# A minibinder for a basic surface on a PepSY-like domain

The target is a PepSY-like domain-containing protein from Chitinophagaceae, and the sequence shown may be one domain of it. The binder is a minibinder of 89 residues.

Target sequence: MKKIIIGLCLLSATTMMYAKDLKTRYTPEKNVPMSVKERFHRDYPDASAIHWKYNDGRWDASFRKMDGNIEMTSCYDAKGHHIDSRVPIAGTAVPDKVMHRLNEKYAGRYAHRYTKIERPMKRDLYQVKVKEQGAYRNLYLDKRGHERDYASR

Starting design: SRRDIVDEIFDIFAEVWNDIIDDVDDDDDDDDGEEAVGELARRFIARVLQSTSSAPPSVVRALLRALKKAKNVEDAGDLAYDLREEVDD

The two are predicted to dock like this:
Amino acid sequence: MKKIIIGLCLLSATTMMYAKDLKTRYTPEKNVPMSVKERFHRDYPDASAIHWKYNDGRWDASFRKMDGNIEMTSCYDAKGHHIDSRVPIAGTAVPDKVMHRLNEKYAGRYAHRYTKIERPMKRDLYQVKVKEQGAYRNLYLDKRGHERDYASR
Amino acid sequence: SRRDIVDEIFDIFAEVWNDIIDDVDDDDDDDDGEEAVGELARRFIARVLQSTSSAPPSVVRALLRALKKAKNVEDAGDLAYDLREEVDD
Repeated sequence: MKKIIIGLCLLSATTMMYAKDLKTRYTPEKNVPMSVKERFHRDYPDASAIHWKYNDGRWDASFRKMDGNIEMTSCYDAKGHHIDSRVPIAGTAVPDKVMHRLNEKYAGRYAHRYTKIERPMKRDLYQVKVKEQGAYRNLYLDKRGHERDYASR
Repeated sequence: SRRDIVDEIFDIFAEVWNDIIDDVDDDDDDDDGEEAVGELARRFIARVLQSTSSAPPSVVRALLRALKKAKNVEDAGDLAYDLREEVDD
């Protein structure tokens, strides 16, 4: 009786942990396509603390770079093509024209947290959350401060 | 493998592309038009010839054809991005 009850409790706890991972859409590494993992390790050979997420046909690697000093996300399609990388940056690393546009149009109405979006063969974008008409949205500016349409691919 | 070699060719293209677009974006007087695309093509060819990998001639030719069609450096990047999707098919 006690051995069966203990076994059922352990099985139940394991089931709950698996269900929790599915709710957060974490993907065990074994389920990530080999083409995606190979491209990721080519792009970031020094990456550590890697966690994978699956979202609508896309694979996100969240990881640490430069001995854990930089946490970032890299996104790949099902064929292993690099879609983008999202890098948190300090305000001092934001281009002057981007800061000028933000302060001109959104003074006091944007989060002071900045993300650089790097893309193969496409211009870098700077993502900032802005408040418009009582709601927050993502604003994407290129290096010259021009707004661009962007949706995660 | 052939995939690794194709990836290397596109990585070479992306590196040259980034260098040129950064130069254009940092200089308000610079144009990313026909002359900048010509420089992209010249640097890309030079880098491919210096590569230790045997570049697939069909991929290199396809990228050079894309550069010939491109209106500017940004357009060249978009055409190369789309070509990468096609080469995997």

The starting design lays two of its helices, helix 1 and helix 4, against the target. In the middle, the binder's Phe13, Trp17 and Tyr81 pack around the target loop that holds Pro120, Met121, Lys122 and Arg123. Around this greasy patch the contacts are mostly charged. The binder's Asp11 pairs with the target's Arg39, Asp25 with Arg123 and Arg144, Asp26 with Lys143, Asp28 with Lys97, and Glu74 with Arg123 and Arg148. At one end, the binder's Arg3, Arg84, Glu85 and Asp88 gather near the target's Lys79, His81 and His82.

Everything here, structures and outcomes alike, is computed: the rankings come from a model's own scoring of the interface, and nothing has been measured. Each variant starts from the best design so far.

## Helix 1 along the Met121 loop

What happens when the large aromatic side chain in the middle of helix 1 becomes a smaller one? The mutation is Trp17Tyr. Trp17 packs on the target's Met121, Lys122 and Arg123. Predicted binding is improved, and this variant becomes the best design so far. Tyr17 still packs on Met121 and Lys122 but lets go of Arg123, while Tyr81 loses its packing on Pro120 and Asp22 comes near the like-charged Asp124. Perhaps the smaller ring keeps the useful greasy contact and leaves Arg123 to the binder's acids.

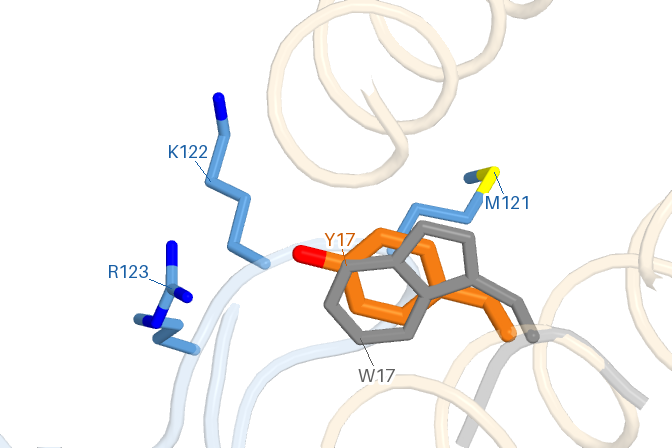
Trp17Tyr beside the target's Met121, Lys122 and Arg123, with the old side chain in gray, the new one in orange and the target's residues in blue. Here and below, any dashes link polar atoms that lie close in one sampled model; a bond that most other predictions lack is treated as absent in the text.

Can the start of helix 1 take a different base and a proline? The mutations are Arg3Lys and Asp11Pro. Arg3 hydrogen-bonds to the backbone of the target's Lys79, and Asp11 forms a salt bridge with Arg39. Predicted binding is sharply reduced, and the best design so far stays as it is. The model no longer places the binder with confidence, so there are no new contacts to read. Proline removes the negative charge that faces Arg39 and fits poorly inside a helix, which may contribute, but the pair is not separated here.

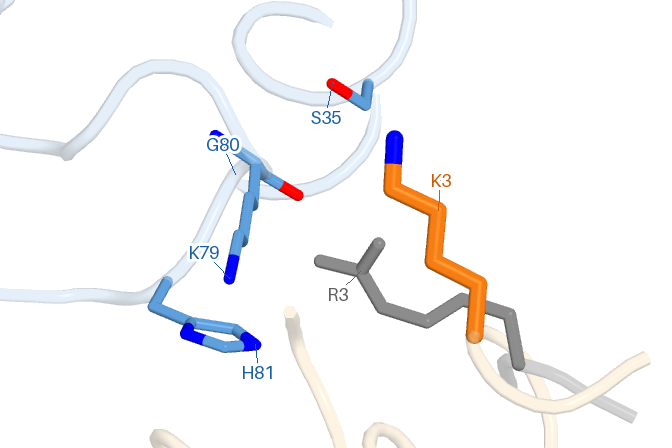
Arg3Lys, laid onto the earlier design's pose, near the target's Ser35, Lys79, Gly80 and His81.

Is there room for a longer greasy side chain on this face? The mutation is Ala14Met. Ala14 is small and packs on the target's Pro120. Predicted binding falls a long way, and the variant is not carried forward. The model finds no placement it trusts. A likely reason is size: methionine needs space that alanine does not.

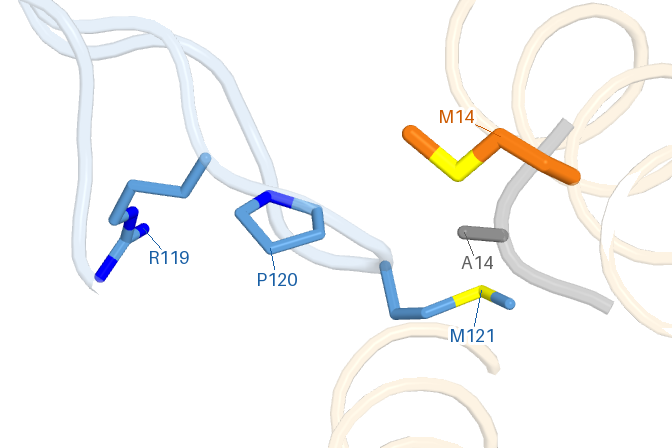
Ala14Met near the target's Arg119, Pro120 and Met121.

How much does it matter which uncharged side chains flank the center of helix 1? The mutations are Phe10Gln and Ile21Leu. Phe10 packs on the target's Met121, and Ile21 packs on Arg123. Predicted binding is again greatly reduced, and the best design so far is kept. No reliable arrangement remains to compare. Glutamine is polar and a poor match for Met121, so it is the more obvious suspect, since leucine is close to isoleucine in size and character. That is only an inference, because the two mutations come together.

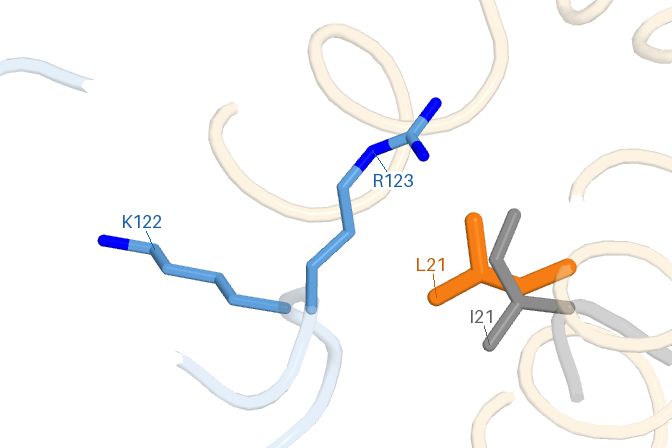
Ile21Leu near the target's Lys122 and Arg123.

What if acids near the end of helix 1 give way to a base and an aromatic? The mutations are Asp25Arg and Asp28Tyr. Asp25 forms salt bridges with the target's Arg123 and Arg144, and Asp28, in the loop after the helix, forms one with Lys97. Predicted binding is heavily reduced, and the variant is set aside. The binder's position becomes uncertain to the model. Arginine at 25 would put positive charge beside two target arginines, and tyrosine at 28 has no charge to offer Lys97; either change could hurt.

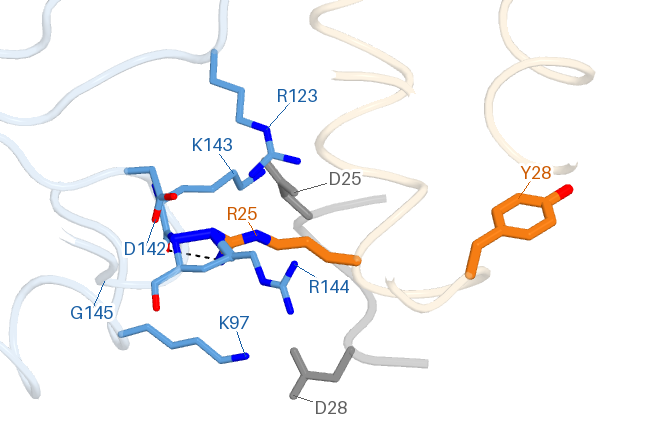
Asp25Arg and Asp28Tyr near the target's Lys97, Arg123, Asp142, Lys143, Arg144 and Gly145.

## Helix 4 across the same loop

Does helix 4 depend on its acid and its aromatic ring? The mutations are Glu74Lys and Tyr81Ser. Glu74 forms salt bridges with the target's Arg123 and Arg148, while Tyr81 packs on Met121 and Lys122. Predicted binding drops severely, so the best design so far stands. The model offers no dependable complex. Lysine would repel the two arginines and serine is too small to replace the ring, so both mutations are plausible causes, and the variant cannot divide the blame.

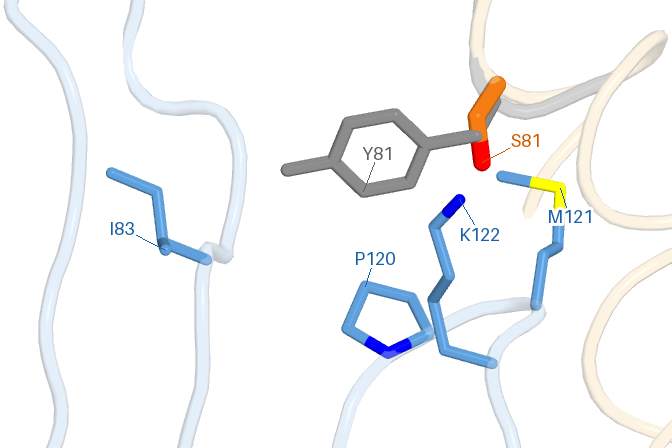
Tyr81Ser near the target's Ile83, Pro120, Met121 and Lys122.

Can plain greasy side chains serve on both helices? The mutations are Phe10Leu and Arg84Met. Phe10 packs on the target's Met121. Arg84 packs on His81 and Met121 and also hydrogen-bonds to the backbone of His82. Predicted binding is far lower, and nothing is carried forward. Once more the model is unsure where the binder sits. Methionine cannot make arginine's hydrogen bond, which may matter, though the loss of the ring at 10 may matter too.

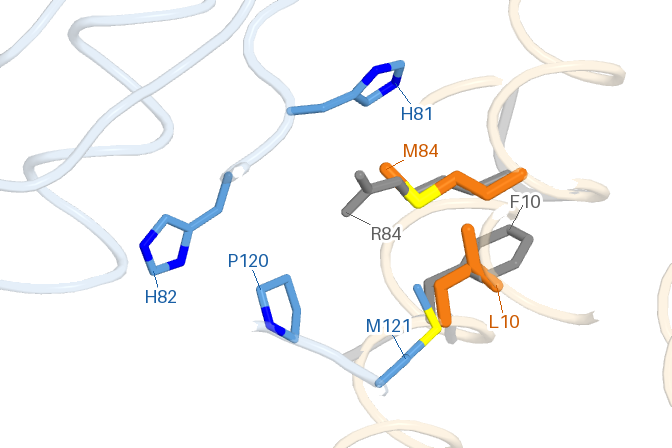
Arg84Met and Phe10Leu near the target's His81, His82, Pro120 and Met121.

What do two very small changes do, one on each helix? The mutations are Asp25Glu and Gly77Ala. Asp25 has its salt bridges with the target's Arg123 and Arg144, and Gly77 just grazes Met121. Predicted binding is strongly reduced, and the best design so far does not change. The variant has no trustworthy placement. Glutamate keeps the charge and alanine adds little bulk, so the contacts do not explain so large a fall. Tight spacing is one possibility.

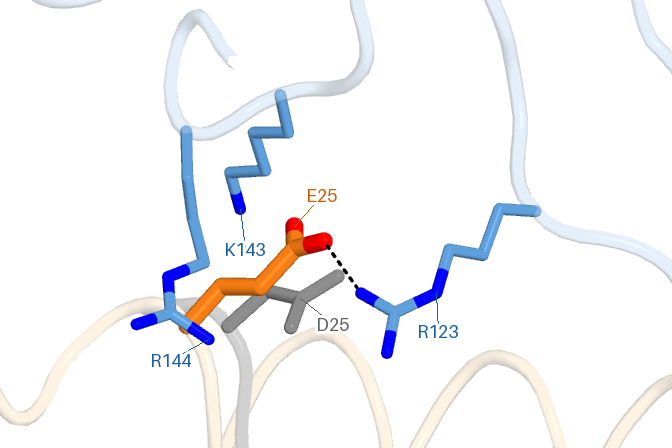
Asp25Glu near the target's Arg123, Lys143 and Arg144.

## Helix 4 near His81

Does a shorter acid work at the far end of helix 4? The mutation is Glu85Asp. Glu85 forms a salt bridge with the target's Lys79 and a hydrogen bond with His81, and it also lies close to the like-charged Asp77. Predicted binding is improved, and this variant becomes the best design so far. Asp85 keeps all of these contacts, good and bad. Elsewhere, Tyr81 packs on Pro120 again, and Asp22 is no longer close to Asp124. The contacts at 85 do not account for the gain; a shorter side chain with the same charge may simply fit better.

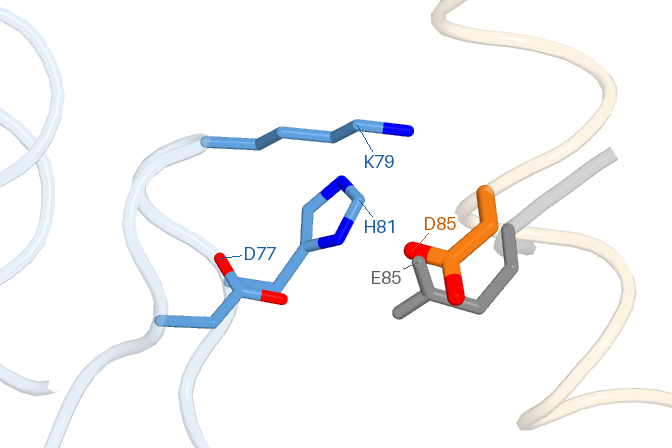
Glu85Asp near the target's Asp77, Lys79 and His81.

Can the base at 3 become an acid while the tyrosine at 81 loses its hydroxyl? The mutations are Arg3Glu and Tyr81Phe. Arg3 hydrogen-bonds to the backbone of the target's Lys79, and Tyr81 packs on Pro120, Met121 and Lys122. Predicted binding is reduced, and the best design so far is retained. Phe81 keeps all three packing contacts, whereas Glu3 has no lasting contact with the target. The reversed charge at 3 may be part of the cause, but the missing hydroxyl at 81 cannot be ruled out.

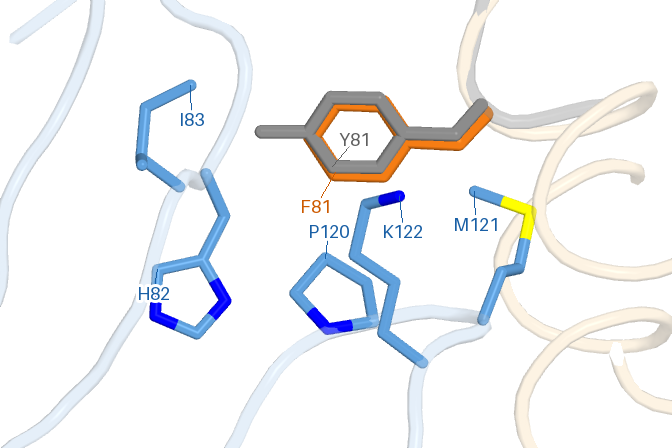
Tyr81Phe near the target's His82, Ile83, Pro120, Met121 and Lys122.

## The acidic loop after helix 1

Does a residue that makes no lasting contact with the target still matter? The mutation is Asp29Trp, in the loop that follows helix 1. Asp29 itself holds on to nothing on the target. Predicted binding is drastically reduced, and the variant is dropped. Trp29 finds no stable partner either, and the neighboring Asp28 loses its salt bridge with Lys97. A bulky aromatic in place of a small acid probably disturbs the loop, although one lost salt bridge seems too little to explain the whole fall.

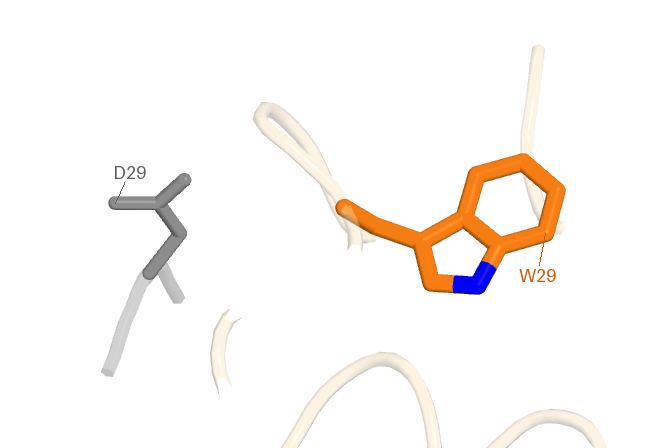
Asp29Trp, with the old binder laid onto the new pose; no target residue is close enough to be drawn.

## Helix 4 once more

What if this helix gains a large base and a proline? The mutations are Ala80Arg and Asp85Pro. Ala80 only brushes the target's Met121. Asp85 forms a salt bridge with Lys79 and a hydrogen bond with His81, close to Asp77. Predicted binding is very much reduced, and the best design so far remains in place. The model cannot settle on a complex. Proline has no charge for Lys79, and arginine is much bulkier than alanine; the variant does not show which counts more.

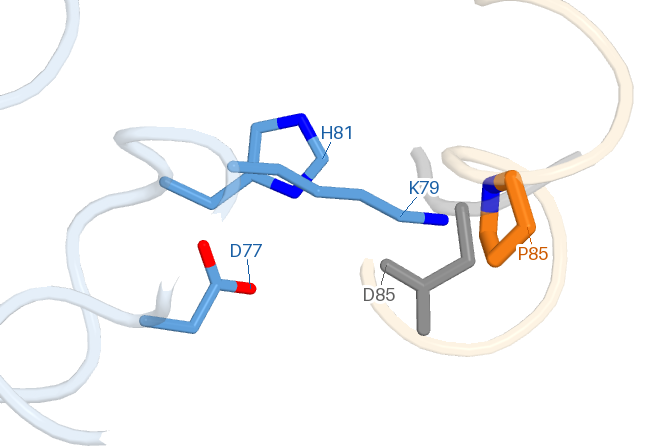
Asp85Pro, laid onto the earlier design's pose, near the target's Asp77, Lys79 and His81.

## The polar and charged edge of helix 1

Can helix 1 give up two of its acids? The mutations are Asp11Leu and Asp26Gly. Asp11 forms a salt bridge with the target's Arg39, and Asp26 forms one with Lys143. Predicted binding is profoundly reduced, and the variant goes no further. The binder has no confident position on the target. Neither leucine nor glycine can answer a positive charge, which is a likely reason, shared between the two sites.

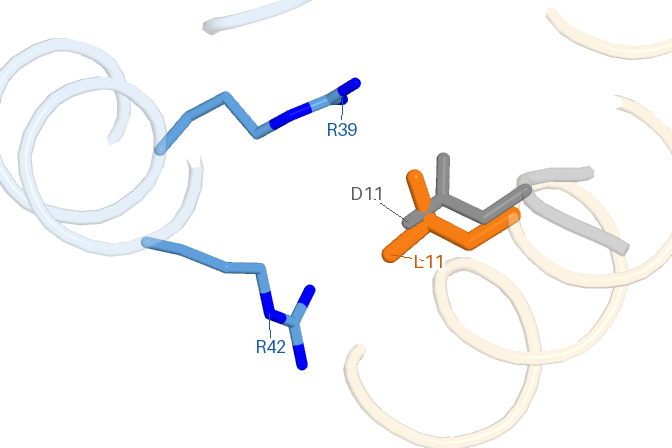
Asp11Leu near the target's Arg39 and Arg42.

What does a polar side chain of similar size do in place of a valine? The mutation is Val24Thr. Val24 meets the target through its backbone, which hydrogen-bonds to Arg144. Predicted binding is reduced, and the best design so far is unchanged. Thr24 has no lasting contact. Ile21 no longer packs on Arg123, and Asp25 loses both its salt bridge with Arg123 and its packing on Arg144, while Asp27 gains a salt bridge with Lys97. The added polarity may shift how this stretch settles, since several neighbors change together.

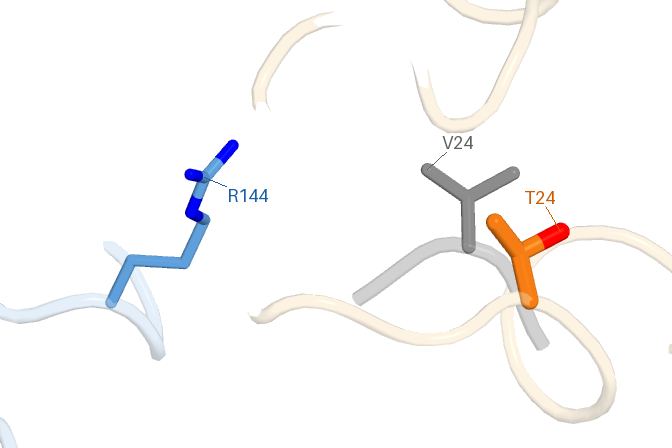
Val24Thr near the target's Arg144.

How does lysine do at position 3 with no other change? The mutation is Arg3Lys. Arg3 hydrogen-bonds to the backbone of the target's Lys79. Predicted binding is about unchanged, and the best design so far is kept as it is. Lys3 only skims Ser35 and Lys79. The positive charge is preserved, and the lost hydrogen bond seems to be worth little. This also suggests that Asp11Pro, rather than Arg3Lys, did most of the damage when the two came together.

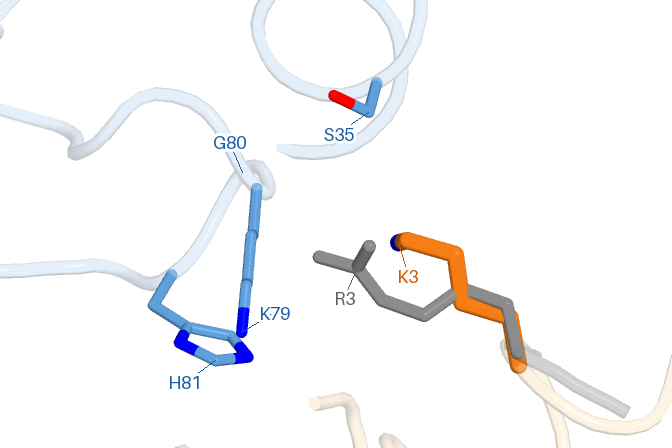
Arg3Lys near the target's Ser35, Lys79, Gly80 and His81.

What do a longer acid and a new base bring to helix 1? The mutations are Asp4Glu and Asn18Lys. Asp4 barely reaches the target's Arg42, and Asn18 has no steady contact. Predicted binding is improved, and this variant becomes the best design so far. Lys18 forms a salt bridge with Asp124, though it also lies near the like-charged Lys116. Glu4 still only grazes Arg42, while Asp7 gains a salt bridge with Arg39 and gives up its packing on Arg42. The new pairing with Asp124 is a plausible source of the gain, but Asp4Glu is not tested apart from it.

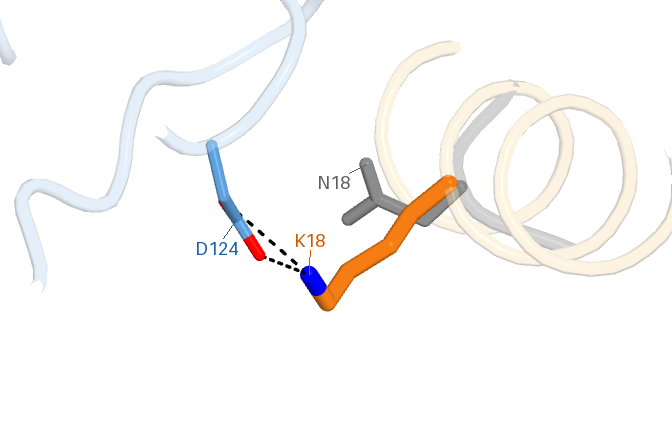
Asn18Lys near the target's Asp124.

## The whole interface

The last variant is the best design overall. It carries Asp4Glu, Trp17Tyr, Asn18Lys and Glu85Asp, and its predicted binding is far better than that of the starting design.

Final design: SRREIVDEIFDIFAEVYKDIIDDVDDDDDDDDGEEAVGELARRFIARVLQSTSSAPPSVVRALLRALKKAKNVEDAGDLAYDLRDEVDD

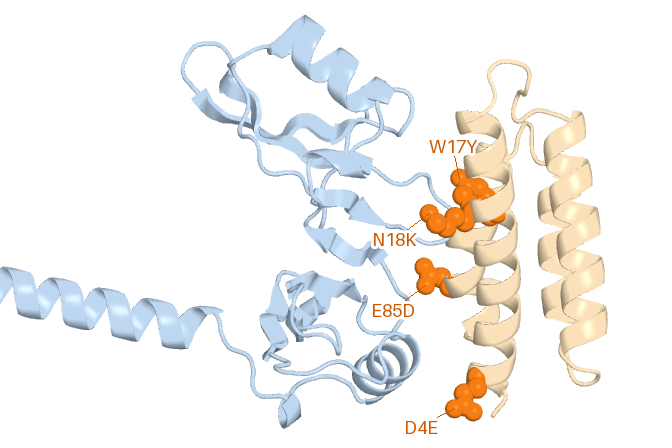
The whole final complex, with the target in pale blue, the binder in pale orange and the side chains that differ from the start as orange spheres.

## What this target wants from a binder

The predictions favor a small greasy center inside a ring of acids. The center is the target's Pro120, Met121 and Lys122, met by the binder's Phe10, Phe13, Tyr17 and Tyr81. Tyrosine is preferred to tryptophan at 17. Aromatic rings look suitable at 10 and 81, though every change there came with a second mutation. Position 14 appears to need a small side chain, as methionine does badly.

Around the center, the target's Arg39, Lys97, Arg123, Lys143, Arg144 and Arg148 call for negative charge, supplied by the binder's Asp11, Asp28, Asp25, Asp26 and Glu74. Variants that remove or reverse these charges all fare much worse, but always in pairs, so the weight of each acid is uncertain. Even the longer acid at 25 does badly, alongside Gly77Ala. Asp124 is the exception in this basic surroundings, and a lysine at 18 looks well placed to meet it.

Near His81, a short acid is favored at 85, and Arg84 is probably worth keeping. Position 3 tolerates either arginine or lysine. The predictions advise against prolines within the helices, against a bulky aromatic at 29 in the acidic loop, and against a polar swap at Val24, where even a modest change unsettles its neighbors.